User: What surface of the target does the binder cover?

Model: Mainly one face of a long helix in an RH2 domain-containing protein from Rhabditomorpha, where leucines, isoleucines and valines lie among polar side chains. The binder, a 75-residue minibinder, lays two helices along it and also reaches a loop much later in the target's chain. All structures and outcomes here are a model's predictions, not laboratory measurements.

User: These are the sequences.

Target: MFELKEMSHKQKEEIKALQRDVEQYACEVENLQNSIEKLIRQNEELLRKNTSLQKQGRMIVEEKMEIIRRLEKTEEANIQLRRMLSDTDRACKDLQQASQLDDEPRFTLAELREVLQEKNVLKGRVMELEEELENLRPGRKERERDDLLRCERQFSIFWY

Starting binder: MSIEEKVDKQLKRVAKQLERAVESAEENMKFLRKIYEYGPLSDKFKEKLAKKLKRMEEANEEVQAKIKEIKEALS

In silico complex, binder last:
Amino acid sequence: MFELKEMSHKQKEEIKALQRDVEQYACEVENLQNSIEKLIRQNEELLRKNTSLQKQGRMIVEEKMEIIRRLEKTEEANIQLRRMLSDTDRACKDLQQASQLDDEPRFTLAELREVLQEKNVLKGRVMELEEELENLRPGRKERERDDLLRCERQFSIFWY
Amino acid sequence: MSIEEKVDKQLKRVAKQLERAVESAEENMKFLRKIYEYGPLSDKFKEKLAKKLKRMEEANEEVQAKIKEIKEALS
Repeated sequence: MFELKEMSHKQKEEIKALQRDVEQYACEVENLQNSIEKLIRQNEELLRKNTSLQKQGRMIVEEKMEIIRRLEKTEEANIQLRRMLSDTDRACKDLQQASQLDDEPRFTLAELREVLQEKNVLKGRVMELEEELENLRPGRKERERDDLLRCERQFSIFWY
Repeated sequence: MSIEEKVDKQLKRVAKQLERAVESAEENMKFLRKIYEYGPLSDKFKEKLAKKLKRMEEANEEVQAKIKEIKEALS
């Protein structure tokens, strides 16, 4: 009878110890699951921020493509205007040479003034396009300005 | 600095931020995969974790594709 009661008490104490161990393991598992859910939430937040950055990157790529298109269009326009300027300059020189070879002038001072005014208008438009090009891509301004100054010097000599 | 140079600088910054975010997400997924394999988790919780990991992997592949697009636009 005494040994049966002691064995029953010993078994009760062992069951209580196992119950405490089970409760401890359950707490550890719950803490691990909470940590995992926190990491998942952090990663979902990173993905939301990445979506915003991807949209921003797409918009900036589109902006870059628009800048490139505008630069190409402006460069083409500038080349065309410089050709017109050169053609007008040649026409002006041809008119002056023809006038010098004849006894009577074939062209009036008004006609010559109109051609020179057109040349000044074209030069002004070229300068405007060069300013736009400098705003888009600095570094070409000095060579183009020097070319225009050289042309302006030739016309100054002609005037005087 | 030109407008084109300013735009390229912004693209490089965005690409770098996306790369850092991908690296951080990959480190987190690597840790979660170890917990999935070795952790004392119920079958129900393991199934939830596997679904979340798959979505994270797919999202990271999308971000890596966008980084590639940005780098191509810079070249």

Each trial makes replacements in the template, the best binder so far. Can you tell me whether p.Ala25Met with p.Asn28Asp improves or worsens predicted binding?

Model: It worsens it. Both positions, in the binder's first helix, only graze the target's Asn43, with Asn28 also near the target's Leu39 and Leu46. The variant has no reliable placement. Added bulk or a charge beside leucines could be responsible, and neither replacement is kept.

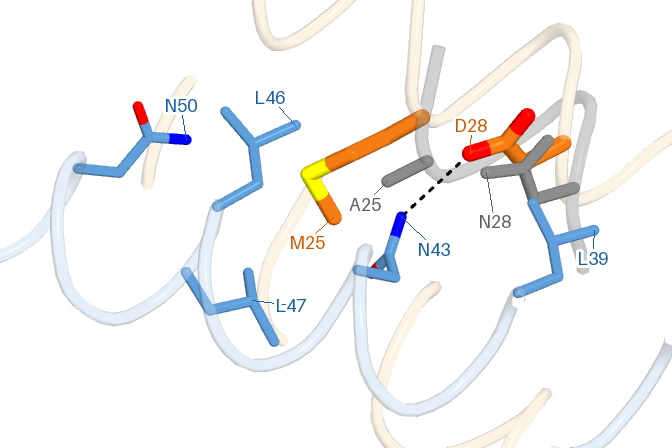
Binder p.Ala25Met and p.Asn28Asp near target Leu39, Asn43 and Leu46, with old side chains gray, new ones orange and target residues blue. Dashes in these pictures mark polar contacts in a single prediction; the description keeps to bonds found in a majority of the models.

User: True or false: p.Leu11Val with p.Val63Ala would boost predicted affinity.

Model: False; it goes down. Leu11 in the first helix rests against the target's Ile60 and Val61, and Val63 in the second against the target's Asn50. Both replacements shorten a side chain, perhaps leaving gaps, though the new contacts are uncertain.

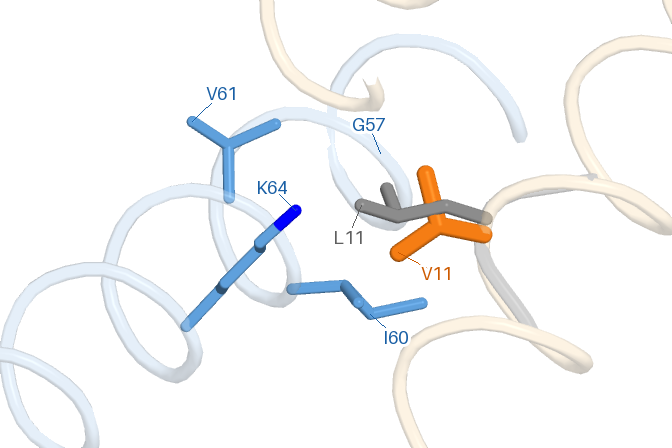
Binder p.Leu11Val beside target Ile60 and Val61.

User: What is the expected affinity change for p.Leu18Thr?

Model: A decrease. Leu18, in the first helix, lies against the target's Asn50 and Leu53. The model cannot place the variant confidently, but threonine is shorter and more polar, and may cover that leucine poorly.

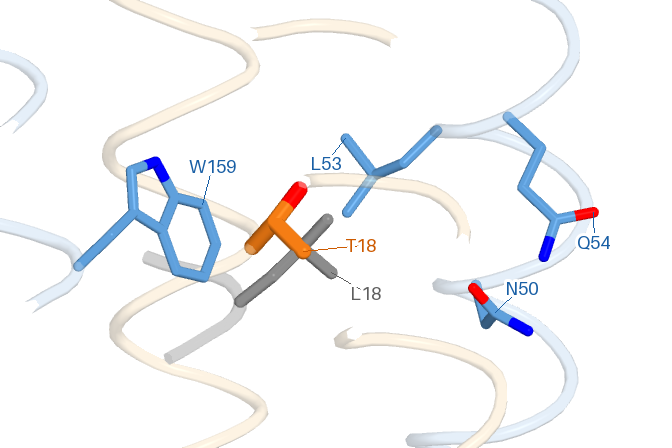
Binder p.Leu18Thr beside target Asn50 and Leu53.

User: Would p.Glu4Arg with p.Ala59Val be a gain or a loss for predicted binding?

Model: A loss, with no dependable pose. Glu4, at the start of the first helix, forms a salt bridge with the target's Arg137, and Ala59 in the second touches the target's Leu47. Charge repulsion and crowding are both plausible, and this trial cannot separate them.

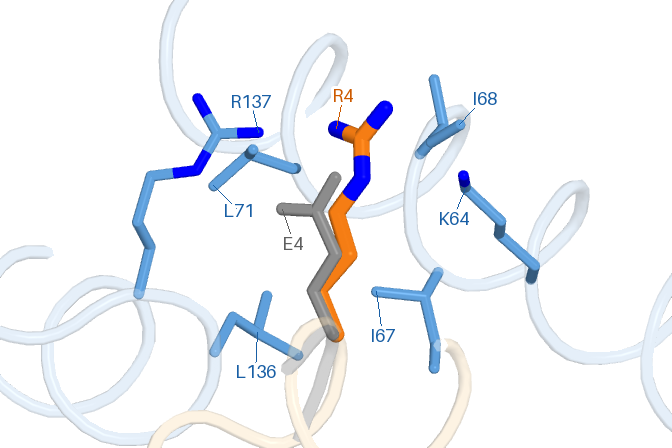
Binder p.Glu4Arg near target Lys64 and Arg137.

User: Does p.Leu18Asn with p.Phe45Tyr improve or worsen modelled binding?

Model: It worsens it. Leu18 covers the target's Asn50 and Leu53, while Phe45 in the second helix lies across the target's Gln33, Ile36 and Glu37. Both replacements add polarity at packing positions, which may be why no clear arrangement emerges.

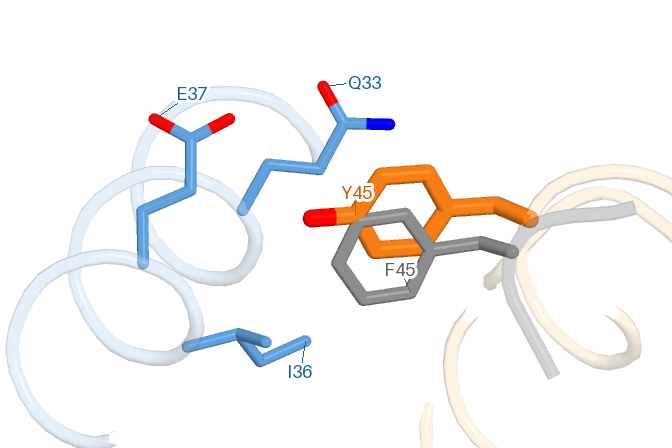
Binder p.Phe45Tyr beside target Gln33, Ile36 and Glu37.

User: True or false: p.Phe45Asn would raise predicted affinity.

Model: False; it falls. A small amide replaces the ring that covers the target's Ile36. Its contacts are unresolved, but it probably offers too little nonpolar surface.

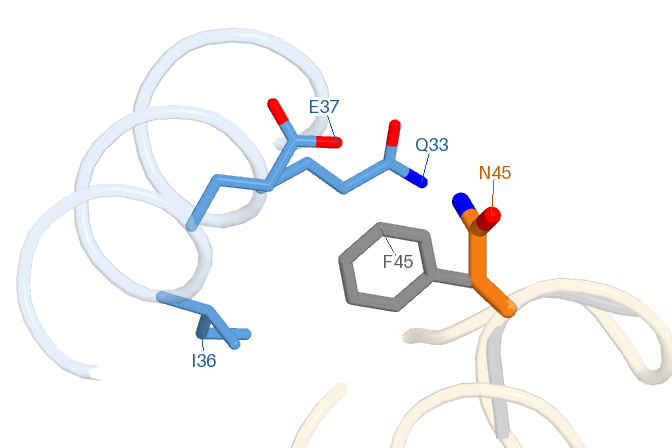
Binder p.Phe45Asn beside target Gln33, Ile36 and Glu37.

User: What affinity change is expected from p.Gln17Trp with p.Phe45Arg?

Model: A decrease. Gln17 in the first helix touches the target's Leu53. The pair puts a bulky ring there and a charge near the target's Ile36, and the pose is uncertain. Either could be at fault.

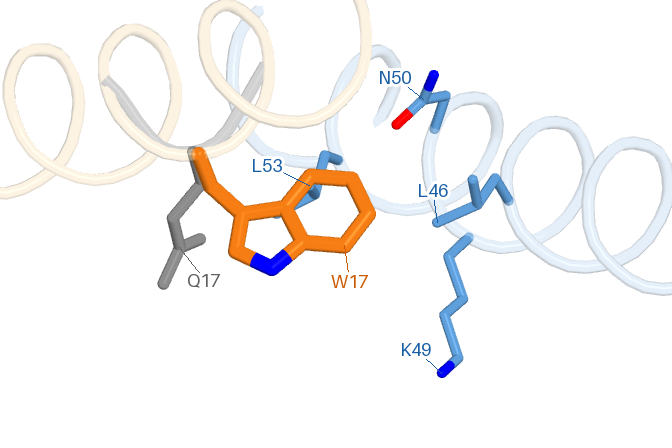
Binder p.Gln17Trp near target Lys49 and Leu53.

User: Would p.Leu41Tyr be a predicted gain or loss?

Model: A loss. Leu41 sits in the loop between the binder's helices, against the target's Ile36. Tyrosine's longer, flatter side chain may fit that spot badly, although there is no trustworthy pose to confirm it.

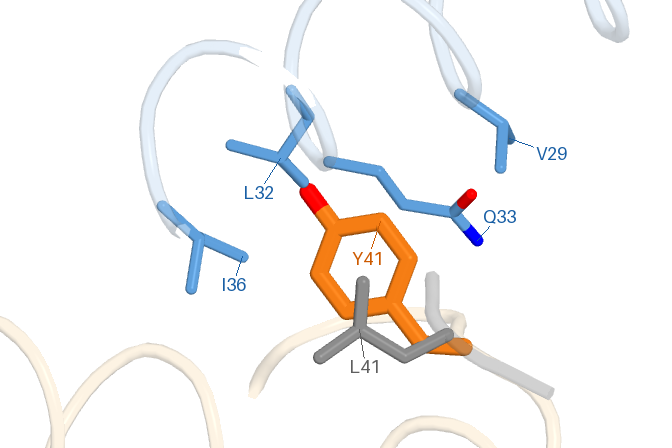
Binder p.Leu41Tyr near target Leu32, Gln33 and Ile36.

User: Can you tell me whether p.Phe45Met improves or worsens predicted binding?

Model: It worsens it, and the binder's position is unclear. Methionine is nonpolar but flexible, which suggests that the patch around the target's Gln33 and Ile36 favors the ring's shape as well as its hydrophobicity.

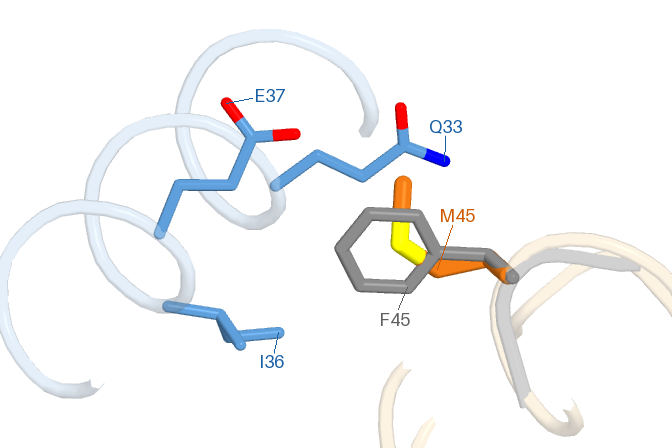
Binder p.Phe45Met beside target Gln33, Ile36 and Glu37.

User: True or false: p.Asp8Pro with p.Gln10Ser would boost computed affinity.

Model: False; it drops, with no convincing pose. In the first helix, Asp8 forms a salt bridge with the target's Lys64, and Gln10 leans on the target's Ile60. Proline removes the charge and tends to disrupt helices, while serine has less reach, so both may contribute.

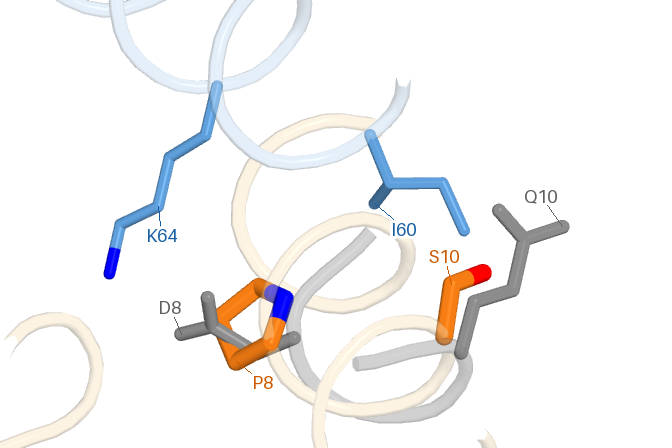
Binder p.Asp8Pro and p.Gln10Ser beside target Ile60 and Lys64.

User: What is the expected affinity change for p.Gln17Leu with p.Leu32Trp?

Model: A decrease. Gln17 meets the target's Leu53, and Leu32, late in the first helix, nestles against the target's Ile36 and Leu39. Tryptophan might crowd them, but the placement is unreliable and neither replacement is isolated.

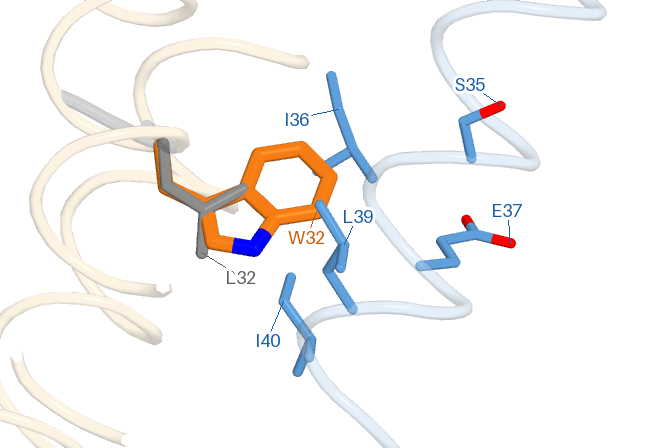
Binder p.Leu32Trp beside target Ile36 and Leu39.

User: Would p.Leu18Phe be a gain or a loss in the predictions?

Model: A loss, without a settled pose. Since the smaller threonine also does worse, the space by the target's Asn50 and Leu53 seems to suit leucine's size and shape. The starting binder remains the template.

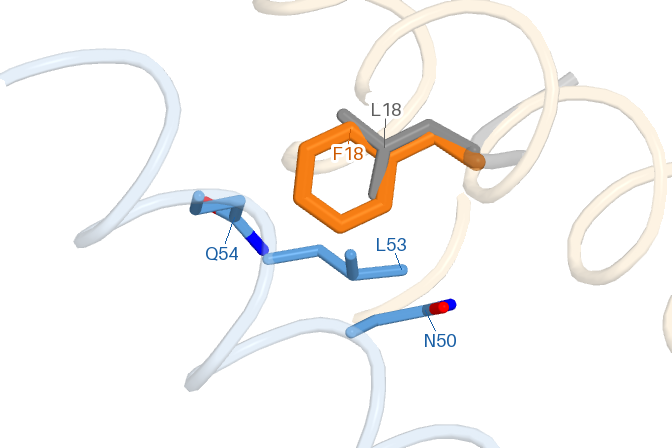
Binder p.Leu18Phe beside target Asn50, Leu53 and Gln54.

User: Does p.Ala73Val improve or worsen predicted binding?

Model: It improves it. Near the end of the second helix, Ala73 touches the target's Val61 and makes a backbone hydrogen bond to the target's Lys64. Valine keeps that bond and packs against Lys64 in place of Val61, plausibly using the lysine's nonpolar stem. The binder's Asn28 also settles against the target's Leu39. Val73 joins the template.

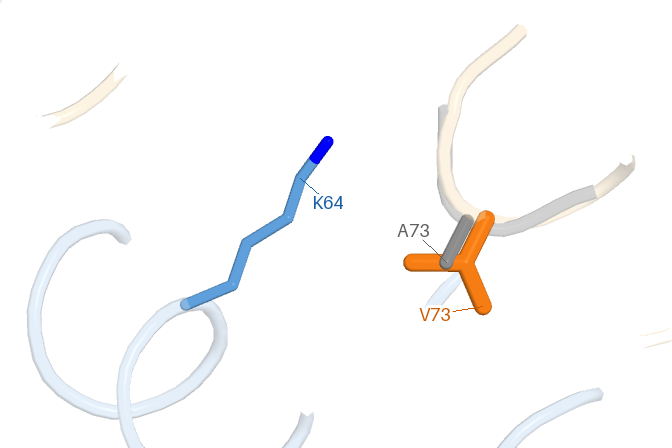
Binder p.Ala73Val beside target Lys64.

User: True or false: p.Leu18Phe with p.Glu69Gln would raise predicted affinity.

Model: False; it falls sharply, leaving no credible pose. Leu18 normally meets the target's Asn50 and Leu53. In this template, Glu69 in the second helix touches the target's Phe158 and Trp159 and hydrogen bonds to the latter. Phe18 is already unfavorable alone, and the template has changed, so the larger drop cannot be pinned on Gln69.

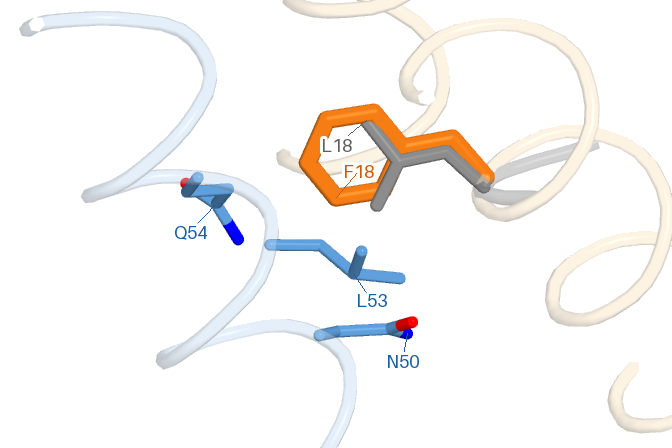
Binder p.Leu18Phe near target Asn50, Leu53 and Gln54.

User: What affinity change is expected for p.Phe45Leu?

Model: A decrease. Phenylalanine reaches the target's Gln33 and Ile36, whereas leucine keeps only Gln33. The binder's Ala59 also loses touch with the target's Leu47. This supports the idea that the ring is needed to cover Ile36, and Phe45 stays.

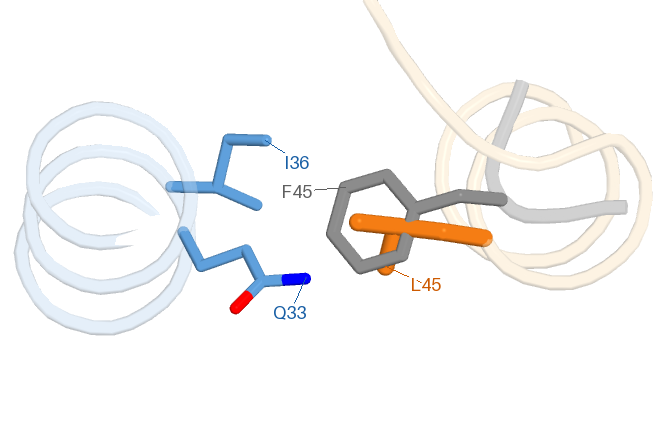
Binder p.Phe45Leu beside target Gln33 and Ile36.

User: Would p.Ala21Asn be a gain or a loss for modelled binding?

Model: A gain. Ala21, midway along the first helix, scarcely reaches the target's Leu46 and Asn50. Asparagine packs against both and hydrogen bonds to Asn50, amide to amide. That apparently outweighs losing the contact between the binder's Ala59 and the target's Leu47. Asn21 enters the template.

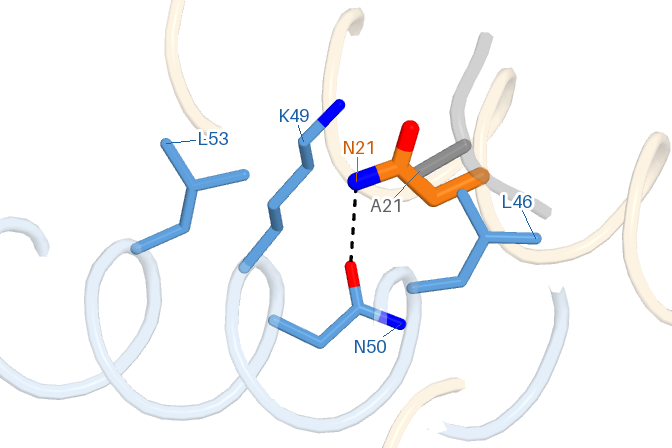
Binder p.Ala21Asn beside target Leu46 and Asn50.

User: Can you tell me whether p.Lys66Phe improves or worsens predicted binding?

Model: Neither; it looks neutral. Lys66 in the second helix rests on the target's Gln54, and phenylalanine extends to the target's Gly57 and Arg58 too. The binder's Ala59 regains the target's Leu47, and Val73 reaches the target's Met65. The added contacts don't explain the level result, and the template keeps Lys66.

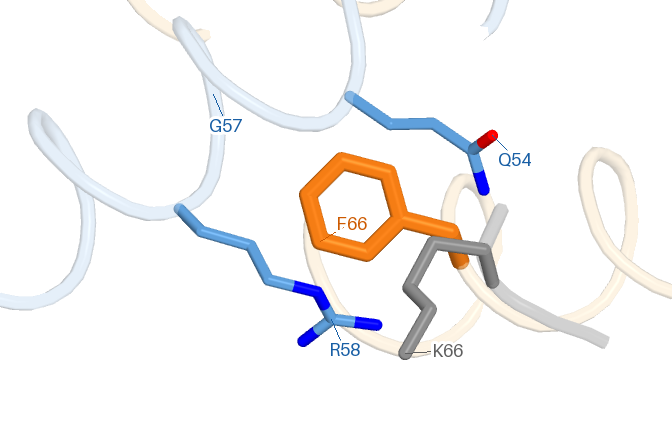
Binder p.Lys66Phe beside target Gln54, Gly57 and Arg58.

User: True or false: p.Ile3Glu with p.Glu4Ile would boost predicted affinity.

Model: True, it goes up. Glu3 keeps Ile3's packing on the target's Ile67 and Leu136 and its backbone hydrogen bond to Asn135, and adds a salt bridge to the target's Arg70. Ile4 gives up Glu4's salt bridges to the target's Lys64 and Arg137, but packs on Ile67 and Pro138 and bonds backbone to backbone with Leu136.

The binder's Ser2 and Glu5 also gain hydrogen bonds to the target's loop backbone at Arg137 and Gly139, respectively, and Glu5 touches Pro138. The swap seems to match charge and nonpolar surface better, though neither replacement can take the credit alone. Both enter the template.

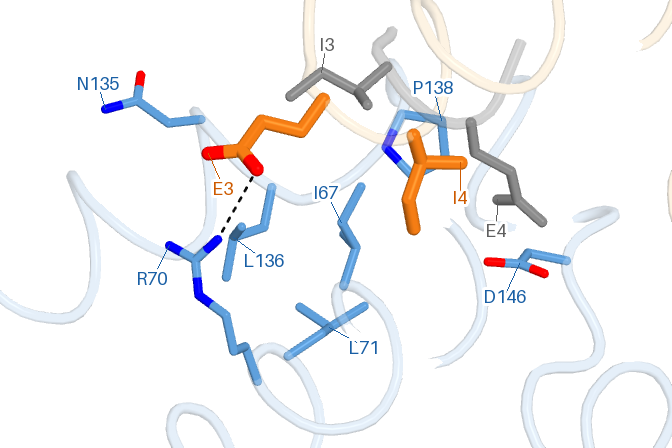
Binder p.Ile3Glu and p.Glu4Ile among target Ile67, Arg70, Asn135, Leu136 and Pro138.

User: What is the expected affinity change for p.Asp8Pro alone?

Model: A large decrease. The salt bridge to the target's Lys64 disappears, and proline makes no lasting contact. The binder's Glu3 also loses the target's Arg70, Asn135 and Leu136, suggesting that proline disturbs the start of the helix. New contacts from the binder's Ile4, Leu11 and Ala25 to the target's Leu148, Phe155 and Asn43, respectively, do not compensate. Asp8 stays.

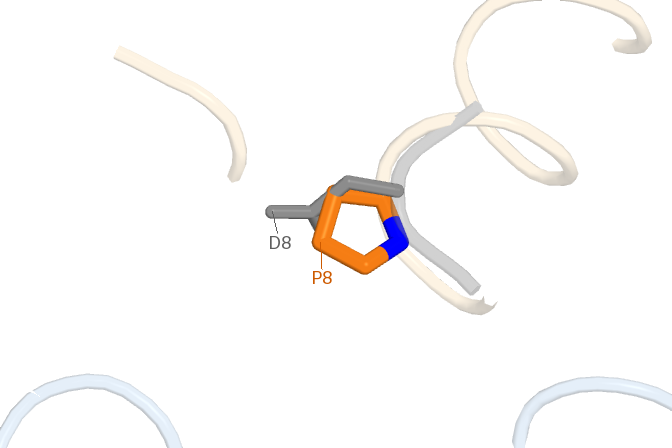
Binder p.Asp8Pro, with no target residue close enough to be drawn.

User: Which design comes out best?

Model: The one carrying p.Ile3Glu, p.Glu4Ile, p.Ala21Asn and p.Ala73Val. It is predicted to bind far better than the starting binder, with a confidently modelled interface.

Final binder: MSEIEKVDKQLKRVAKQLERNVESAEENMKFLRKIYEYGPLSDKFKEKLAKKLKRMEEANEEVQAKIKEIKEVLS

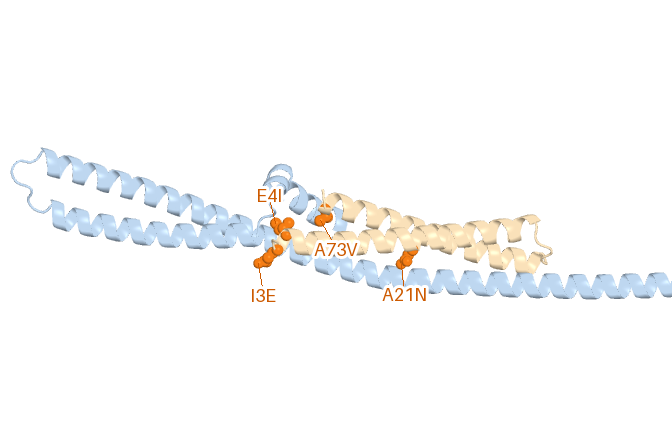
The final complex, with the target pale blue, the binder pale orange and side chains that differ from the start as orange spheres.

User: What does this target want from a binder?

Model: The predictions favor well-fitted nonpolar side chains along the target's helix. The binder's Phe45, Leu41 and Leu32 surround the target's Ile36, Leu18 covers the target's Leu53, and Leu11 meets its Ile60 and Val61. A valine at binder position 73 suits the target's Lys64.

They also favor polar groups with a partner in reach: the binder's Asn21 for the target's Asn50, Asp8 for its Lys64, and Glu3 for its Arg70. Glu3 and the nonpolar Ile4 together link the target's Ile67 to the region around its Pro138.

They disfavor proline at binder position 8, threonine or phenylalanine at 18, tyrosine at 41, and trading the ring at 45 for asparagine, methionine or leucine. Extra contact alone, as with phenylalanine at 66, brings no predicted benefit.